# Reshaping a minibinder for a Pseudomonas HPt domain

A histidine, the amino acid for which histidine phosphotransfer (HPt) domains are named, sits in the helical site considered here. The target is an HPt domain-containing protein from Pseudomonas, and its partner is a 78-residue minibinder.

Target sequence: MHTLVGSEPTMLQHILSELLSNNRTDLQTLETLLRDQATAELSELAHRIKGAARVVKGEQLVESCRQLEDACQSPDLNMPLVSDCVEQVKQAIVTLEQQLLEQYDGSAPLAG

Starting binder: HPPSFLASLHIARYLILLRRDPEAAKAEFERLVEAAKGGISSEERRVLAAKGILYEAHKNGEDITDEIVDRIYAILRQ

Computed backbone of the complex, before any changes:
Amino acid sequence: MHTLVGSEPTMLQHILSELLSNNRTDLQTLETLLRDQATAELSELAHRIKGAARVVKGEQLVESCRQLEDACQSPDLNMPLVSDCVEQVKQAIVTLEQQLLEQYDGSAPLAG
Amino acid sequence: HPPSFLASLHIARYLILLRRDPEAAKAEFERLVEAAKGGISSEERRVLAAKGILYEAHKNGEDITDEIVDRIYAILRQ
Repeated sequence: MHTLVGSEPTMLQHILSELLSNNRTDLQTLETLLRDQATAELSELAHRIKGAARVVKGEQLVESCRQLEDACQSPDLNMPLVSDCVEQVKQAIVTLEQQLLEQYDGSAPLAG
Repeated sequence: HPPSFLASLHIARYLILLRRDPEAAKAEFERLVEAAKGGISSEERRVLAAKGILYEAHKNGEDITDEIVDRIYAILRQ
């Protein structure tokens, strides 16, 4: 397990750095896929993002990913709706990132 | 009792690693299994078991379904 990585704070910082880097990549990929109108790939990406979000209890991101999947899979494809759903996913990614960073800072001793 | 923040982060990171670098994810899992032979804590065992579920799903070409995530959660919550 990652007990071999030394201290717990060092391990948390490394893991958070990898998650933040992945968020930047996902934000960029969402924009690229939307621009290319690659709705099948958008749906697949939303599905993968949703899986990770469930593990960290990112409920807003889970719901926005579900909505994007539904929009991309609609038989009456509505690209303005898809675009709105992508924006909601992007905002939810940023929100989850902020929540994780706040929880990381909160792992320091509490005043009390 | 909810899973620890650290355990949840480990699993989320492992999901991403499986997607982006499956060979590194395989090497990491195999290294962790070998290290576990020397003894590990209950929390470490739960995280290892969860990573194993994810690795097997990936190896079998399965998507990470809601059912798989629920199994992960149940393990981590113990």

All structures and outcomes here come from computer predictions of the interface, not from measurements. Each round changes binder residues in the best design so far and is compared with that design.

## Round 1: Arg13Glu

How does Arg13Glu affect the favourability of binding?

Prediction: It is essentially unaffected. This helix 1 position keeps its contact with target Ile15 but loses its salt bridge to target Glu18. Binder Arg20 leaves target Asn22 and Asp26 to pair with Glu18, which may cushion the charge reversal.

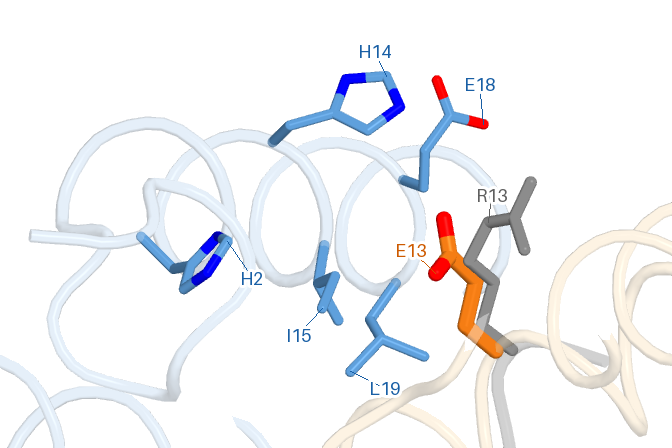
Arg13Glu near target Ile15 and Glu18, with the old side chain gray, the new one orange and target residues blue. Dashes in these pictures mark polar contacts in a single prediction; some don't hold up in repeat predictions, and the text doesn't count them.

## Round 2: Phe5Lys

Does the binder attach better after Phe5Lys?

Prediction: No, about as before. In helix 1, lysine loses target Leu100 but stays against Gln103 and Tyr104. Binder Leu6 leaves target Leu12, while new backbone hydrogen bonds to target Tyr104 may compensate.

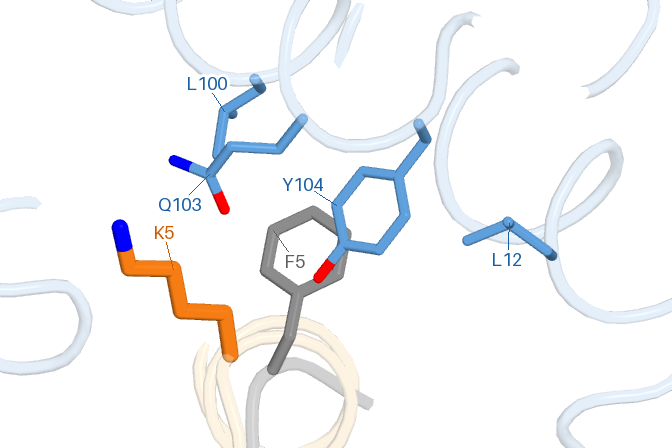
Phe5Lys with target Leu12, Leu100, Gln103 and Tyr104.

## Round 3: Arg19Asn

Would you expect Arg19Asn to destabilise the complex?

Prediction: No, the complex is likely stabilised, and the change is kept. The helix 1 arginine holds a positive charge close to target Arg48. Neutral asparagine still rests against that residue, probably preserving the contact without the repulsion.

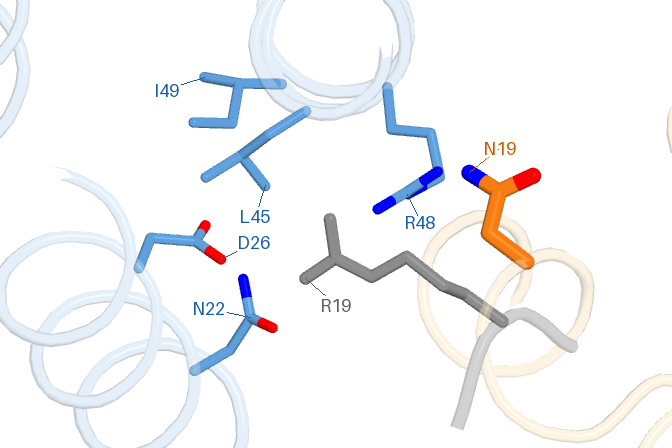
Arg19Asn with target Asn22, Asp26 and Arg48.

## Round 4: Asn19Lys + Ile64Val

My budget covers only improved binders. Does Asn19Lys + Ile64Val qualify?

Prediction: It doesn't; computed binding goes down. Position 19 still meets target Arg48, and loop position 64 retains its backbone hydrogen bond to target Arg54. Restoring a positive charge beside Arg48 is a plausible cause, though neither change is tested alone.

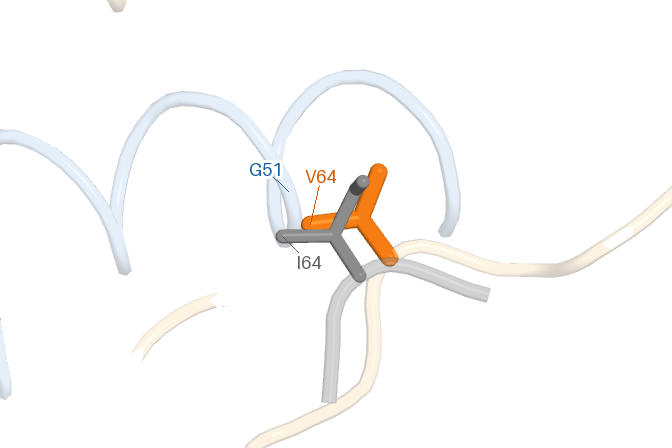
Ile64Val with target Gly51.

## Round 5: Ala35Trp

What does Ala35Trp do to the favourability of binding?

Prediction: It stays about level. The helix 2 alanine has no lasting target contact, and tryptophan only grazes target His2, apparently burying little of its ring. Binder His10 loses a hydrogen bond to the backbone of target Gly6.

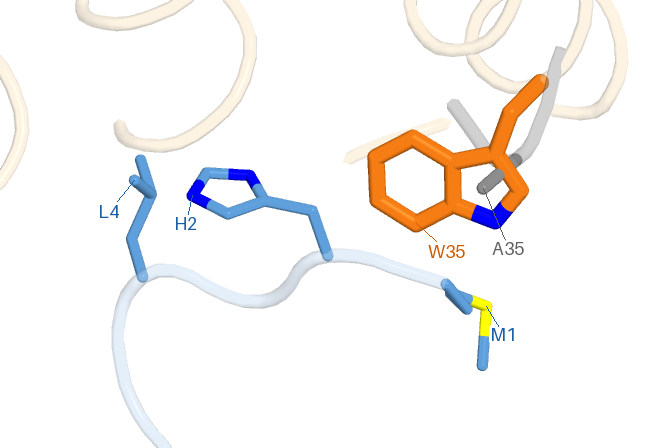
Ala35Trp with target Met1, His2 and Leu4.

## Round 6: Glu43Asp + Asp63Glu

Could you say whether Glu43Asp + Asp63Glu improves attachment?

Prediction: No, it is much as before. Position 43, in helix 3, has no settled target partner either way. Loop position 63 trades a hydrogen bond with target His47 for packing against it, and binder Arg20 loses its salt bridge to target Asp26. Both changes preserve charge, perhaps limiting their effect.

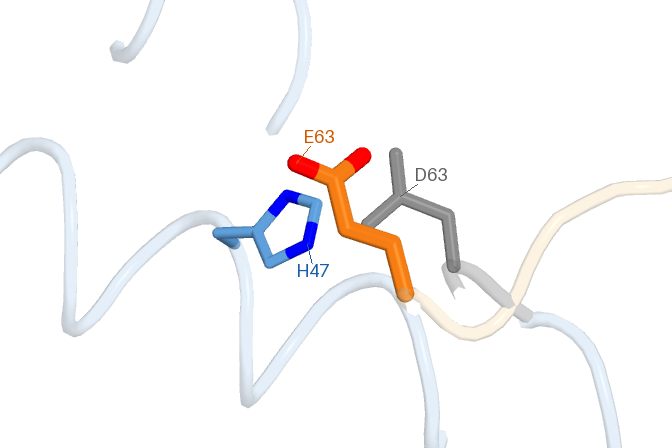
Asp63Glu with target His47.

## Round 7: Leu15Met + Glu28Phe

Should Leu15Met + Glu28Phe destabilise the complex?

Prediction: Yes, it is likely destabilised. In helix 1, methionine keeps leucine's contacts with target Gly51 and Ala52 and adds Val55, while position 28 in helix 2 stays off the interface. Packing is lost between binder Arg13 and target Glu18, and between binder Glu44 and target Leu4. The contacts don't reveal which change is responsible.

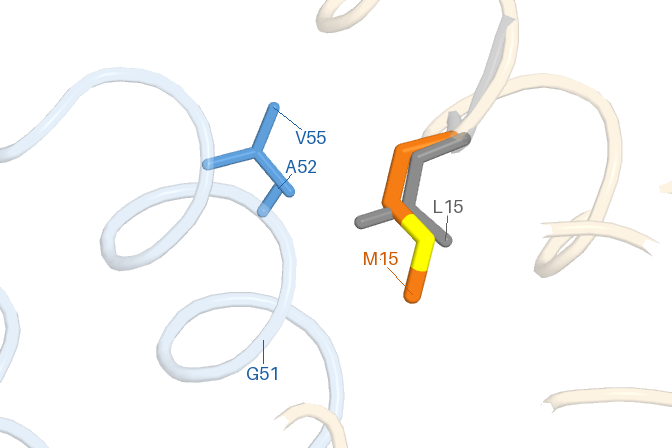
Leu15Met with target Gly51, Ala52 and Val55.

## Round 8: Phe5Leu

If I can fund only stronger binders, does Phe5Leu qualify?

Prediction: It doesn't; modelled binding is flat. The smaller leucine keeps target Gln103 but gives up Leu100. Binder Leu9 picks up target Leu16 and Leu100, possibly replacing the lost hydrophobic contact.

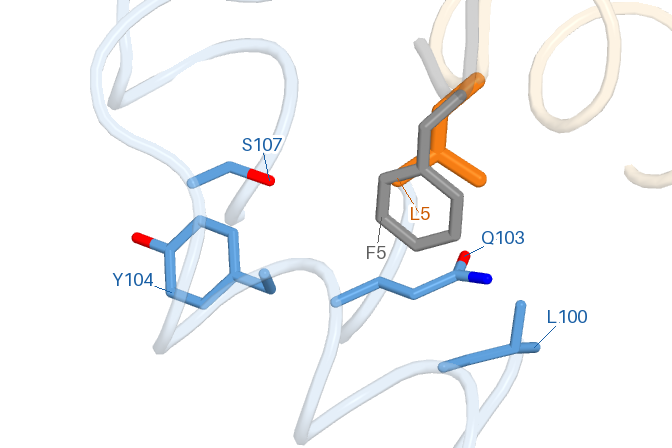
Phe5Leu with target Leu100, Gln103 and Tyr104.

## Round 9: Ile11Ala + Asp66Glu

How does the favourability of binding respond to Ile11Ala + Asp66Glu?

Prediction: It goes up, and both changes are carried forward. In helix 1, alanine only brushes target Val55, where isoleucine sits firmly, and binder Tyr73 also stops packing there. In helix 4, glutamate keeps aspartate's salt bridge to target Arg54. Less crowding or a longer reach might help, but the contacts alone don't explain the gain.

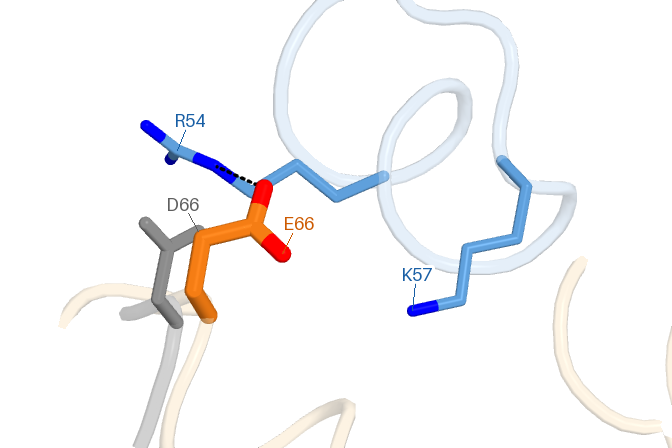
Asp66Glu with target Arg54 and Lys57.

## Round 10: Leu9Met

Does the binder hold on better with Leu9Met?

Prediction: No, about as before. This helix 1 position keeps target Leu16, Leu19 and Leu100 and adds Ile15. The hydrophobic patch seems to accept either side chain.

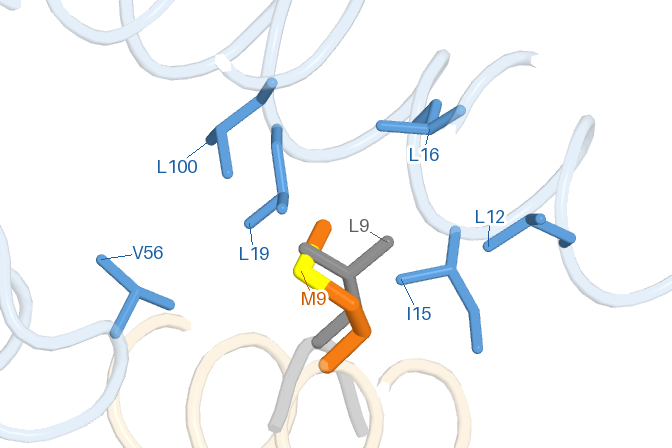
Leu9Met with target Ile15, Leu16, Leu19 and Leu100.

## Round 11: His10Gln

Is His10Gln likely to destabilise the complex?

Prediction: No, it likely stabilises it, and joins the best design so far. The helix 1 histidine touches target Val5, Met11 and Ile15; glutamine keeps only Ile15. Binder Leu6 now reaches target Met11, so removing the ring may let two hydrophobic side chains meet.

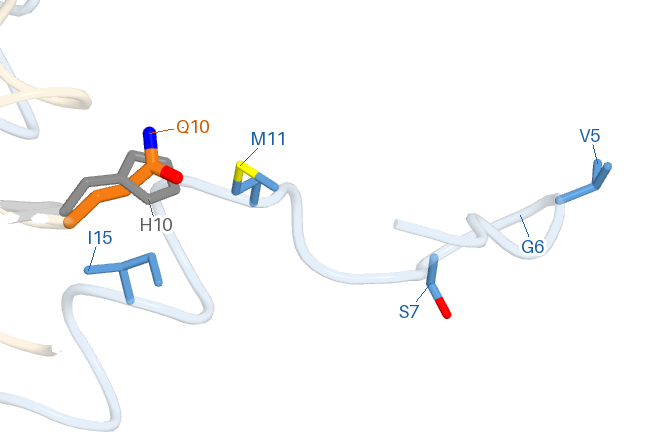
His10Gln with target Val5, Met11 and Ile15.

## Round 12: Val69Gln

I can pay only for gains in binding. Does Val69Gln make the cut?

Prediction: It doesn't; expected binding falls sharply. The helix 4 valine lies against target Arg54 and Val55. Glutamine adds a hydrogen bond to Arg54 but loses Val55, and binder Arg13 loses its salt bridge to target Glu18. The site probably needs a compact nonpolar side chain.

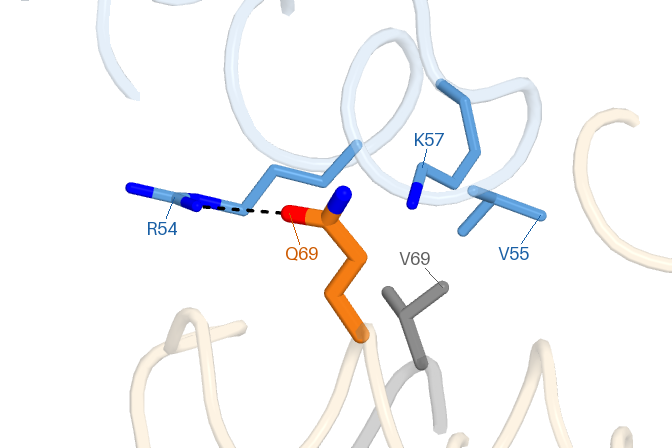
Val69Gln with target Arg54, Val55 and Lys57.

## Round 13: Gln10Ile + Ala11Arg

How is the favourability of binding affected by Gln10Ile + Ala11Arg?

Prediction: It drops steeply. Beforehand, position 10 meets target Ile15 and position 11 skims target Val55; afterwards the binder cannot be placed reliably, so its contacts are unknown. A bulky, charged arginine may fit poorly beside Val55, but the isoleucine could also contribute.

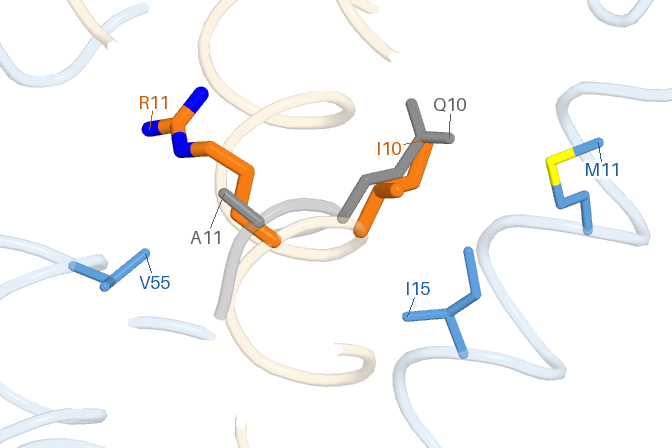
Gln10Ile + Ala11Arg with target Met11, Ile15 and Val55.

## Round 14: Arg20Ala

After Arg20Ala, is attachment any better?

Prediction: No, it is about the same. Alanine in helix 1 gives up a hydrogen bond to target Asn22, contact with Thr25 and a salt bridge to Asp26. Such polar contacts may be worth little here because water can satisfy the same groups.

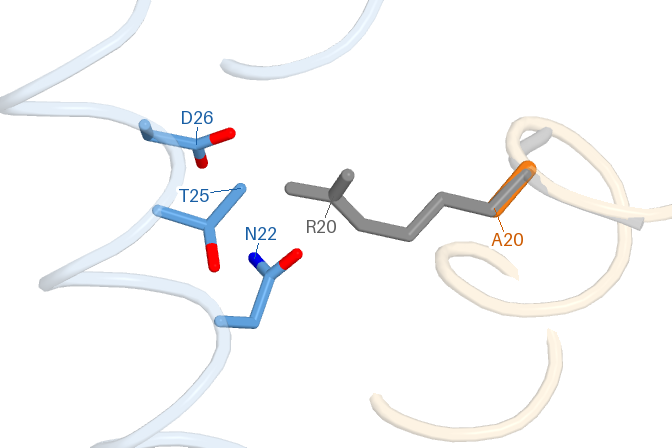
Arg20Ala with target Asn22, Thr25 and Asp26.

## Round 15: Ser8Val

Would Ser8Val make the complex less stable?

Prediction: No, it is likely more stable, and the change is kept. The helix 1 serine makes only glancing contact with target Val55 and Val56, whereas valine settles against Val56. A branched nonpolar side chain probably matches this surface better than a hydroxyl does.

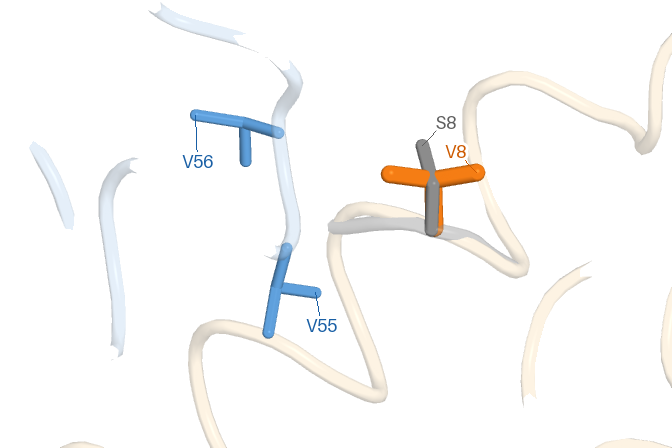
Ser8Val with target Val55 and Val56.

## Round 16: Leu15Ser

Does Leu15Ser qualify for a budget reserved for better binders?

Prediction: It doesn't; computed binding is flat. Leucine covers target Gly51 and Ala52, while serine only grazes Ala52 and Val55. The contacts don't explain why the lost packing costs so little.

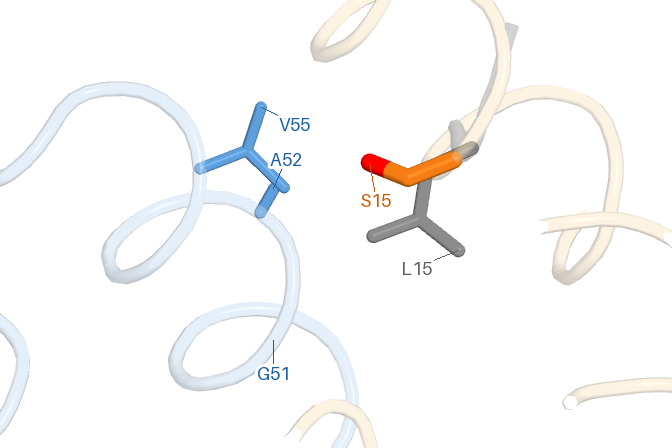
Leu15Ser with target Gly51, Ala52 and Val55.

## Round 17: Ile16Gln

What happens to the favourability of binding with Ile16Gln?

Prediction: It is little changed. The helix 1 isoleucine touches target Asn22 and Ala52. Glutamine leaves Ala52 and hydrogen-bonds to target Asn22, Asn23 and the Leu19 backbone. These bonds may only repay the cost of taking its amide out of water.

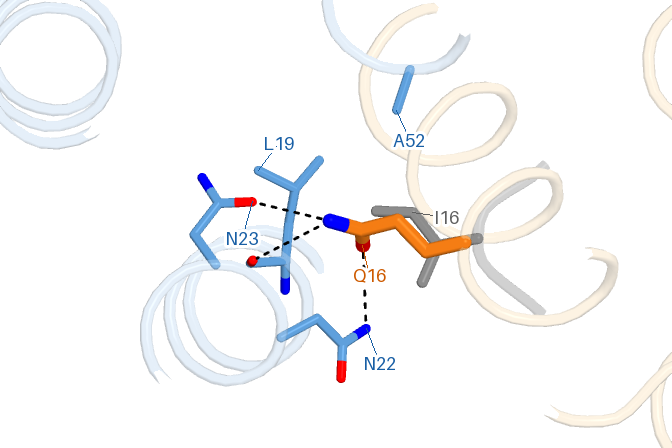
Ile16Gln with target Leu19, Asn22, Asn23 and Ala52.

## Which design ranks highest?

The round 15 design, carrying Ser8Val + His10Gln + Ile11Ala + Arg19Asn + Asp66Glu, is predicted to bind far better than the start, with a confidently modelled interface.

Final binder: HPPSFLAVLQAARYLILLNRDPEAAKAEFERLVEAAKGGISSEERRVLAAKGILYEAHKNGEDITEEIVDRIYAILRQ

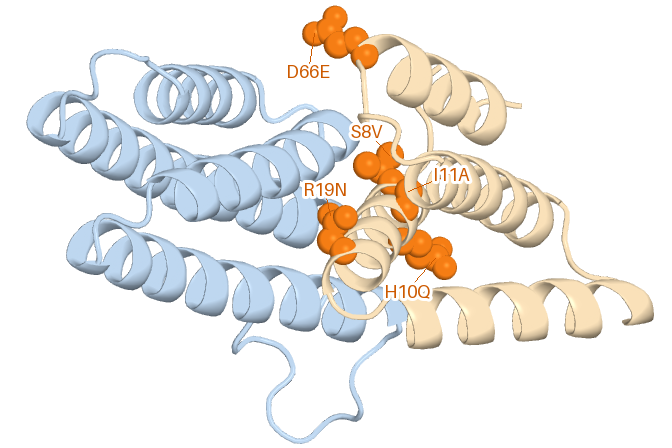
The final complex, with the target pale blue, the binder pale orange and side chains that differ from the start as orange spheres.

## What does this target want from a binder?

The predictions favour a largely nonpolar face on helix 1. Binder Phe5, Leu6 and Leu9 cover the target patch around Leu12, Leu16 and Leu100, while binder Val8 and Ala12 meet target Val56 and Val55. From helix 4, binder Val69 lies on target Arg54 and Val55, and binder Tyr73 bonds to the Val55 backbone. In the loop, binder Asp63 and Ile64 hydrogen-bond to target His47 and Arg54.

They also favour compact hydrophobic side chains at binder positions 8 and 69, neutral amides at 10 and 19, and alanine at 11 together with glutamate at 66. Positions 5, 9, 13, 15, 16 and 20 each tolerate at least one replacement without predicted gain, so more contacts need not mean a better design.

The clearest thing to avoid is polar glutamine at binder position 69, followed by a positive charge facing target Arg48. The predictions also disfavour Leu15Met + Glu28Phe and, strongly, Gln10Ile + Ala11Arg, each judged only as a pair.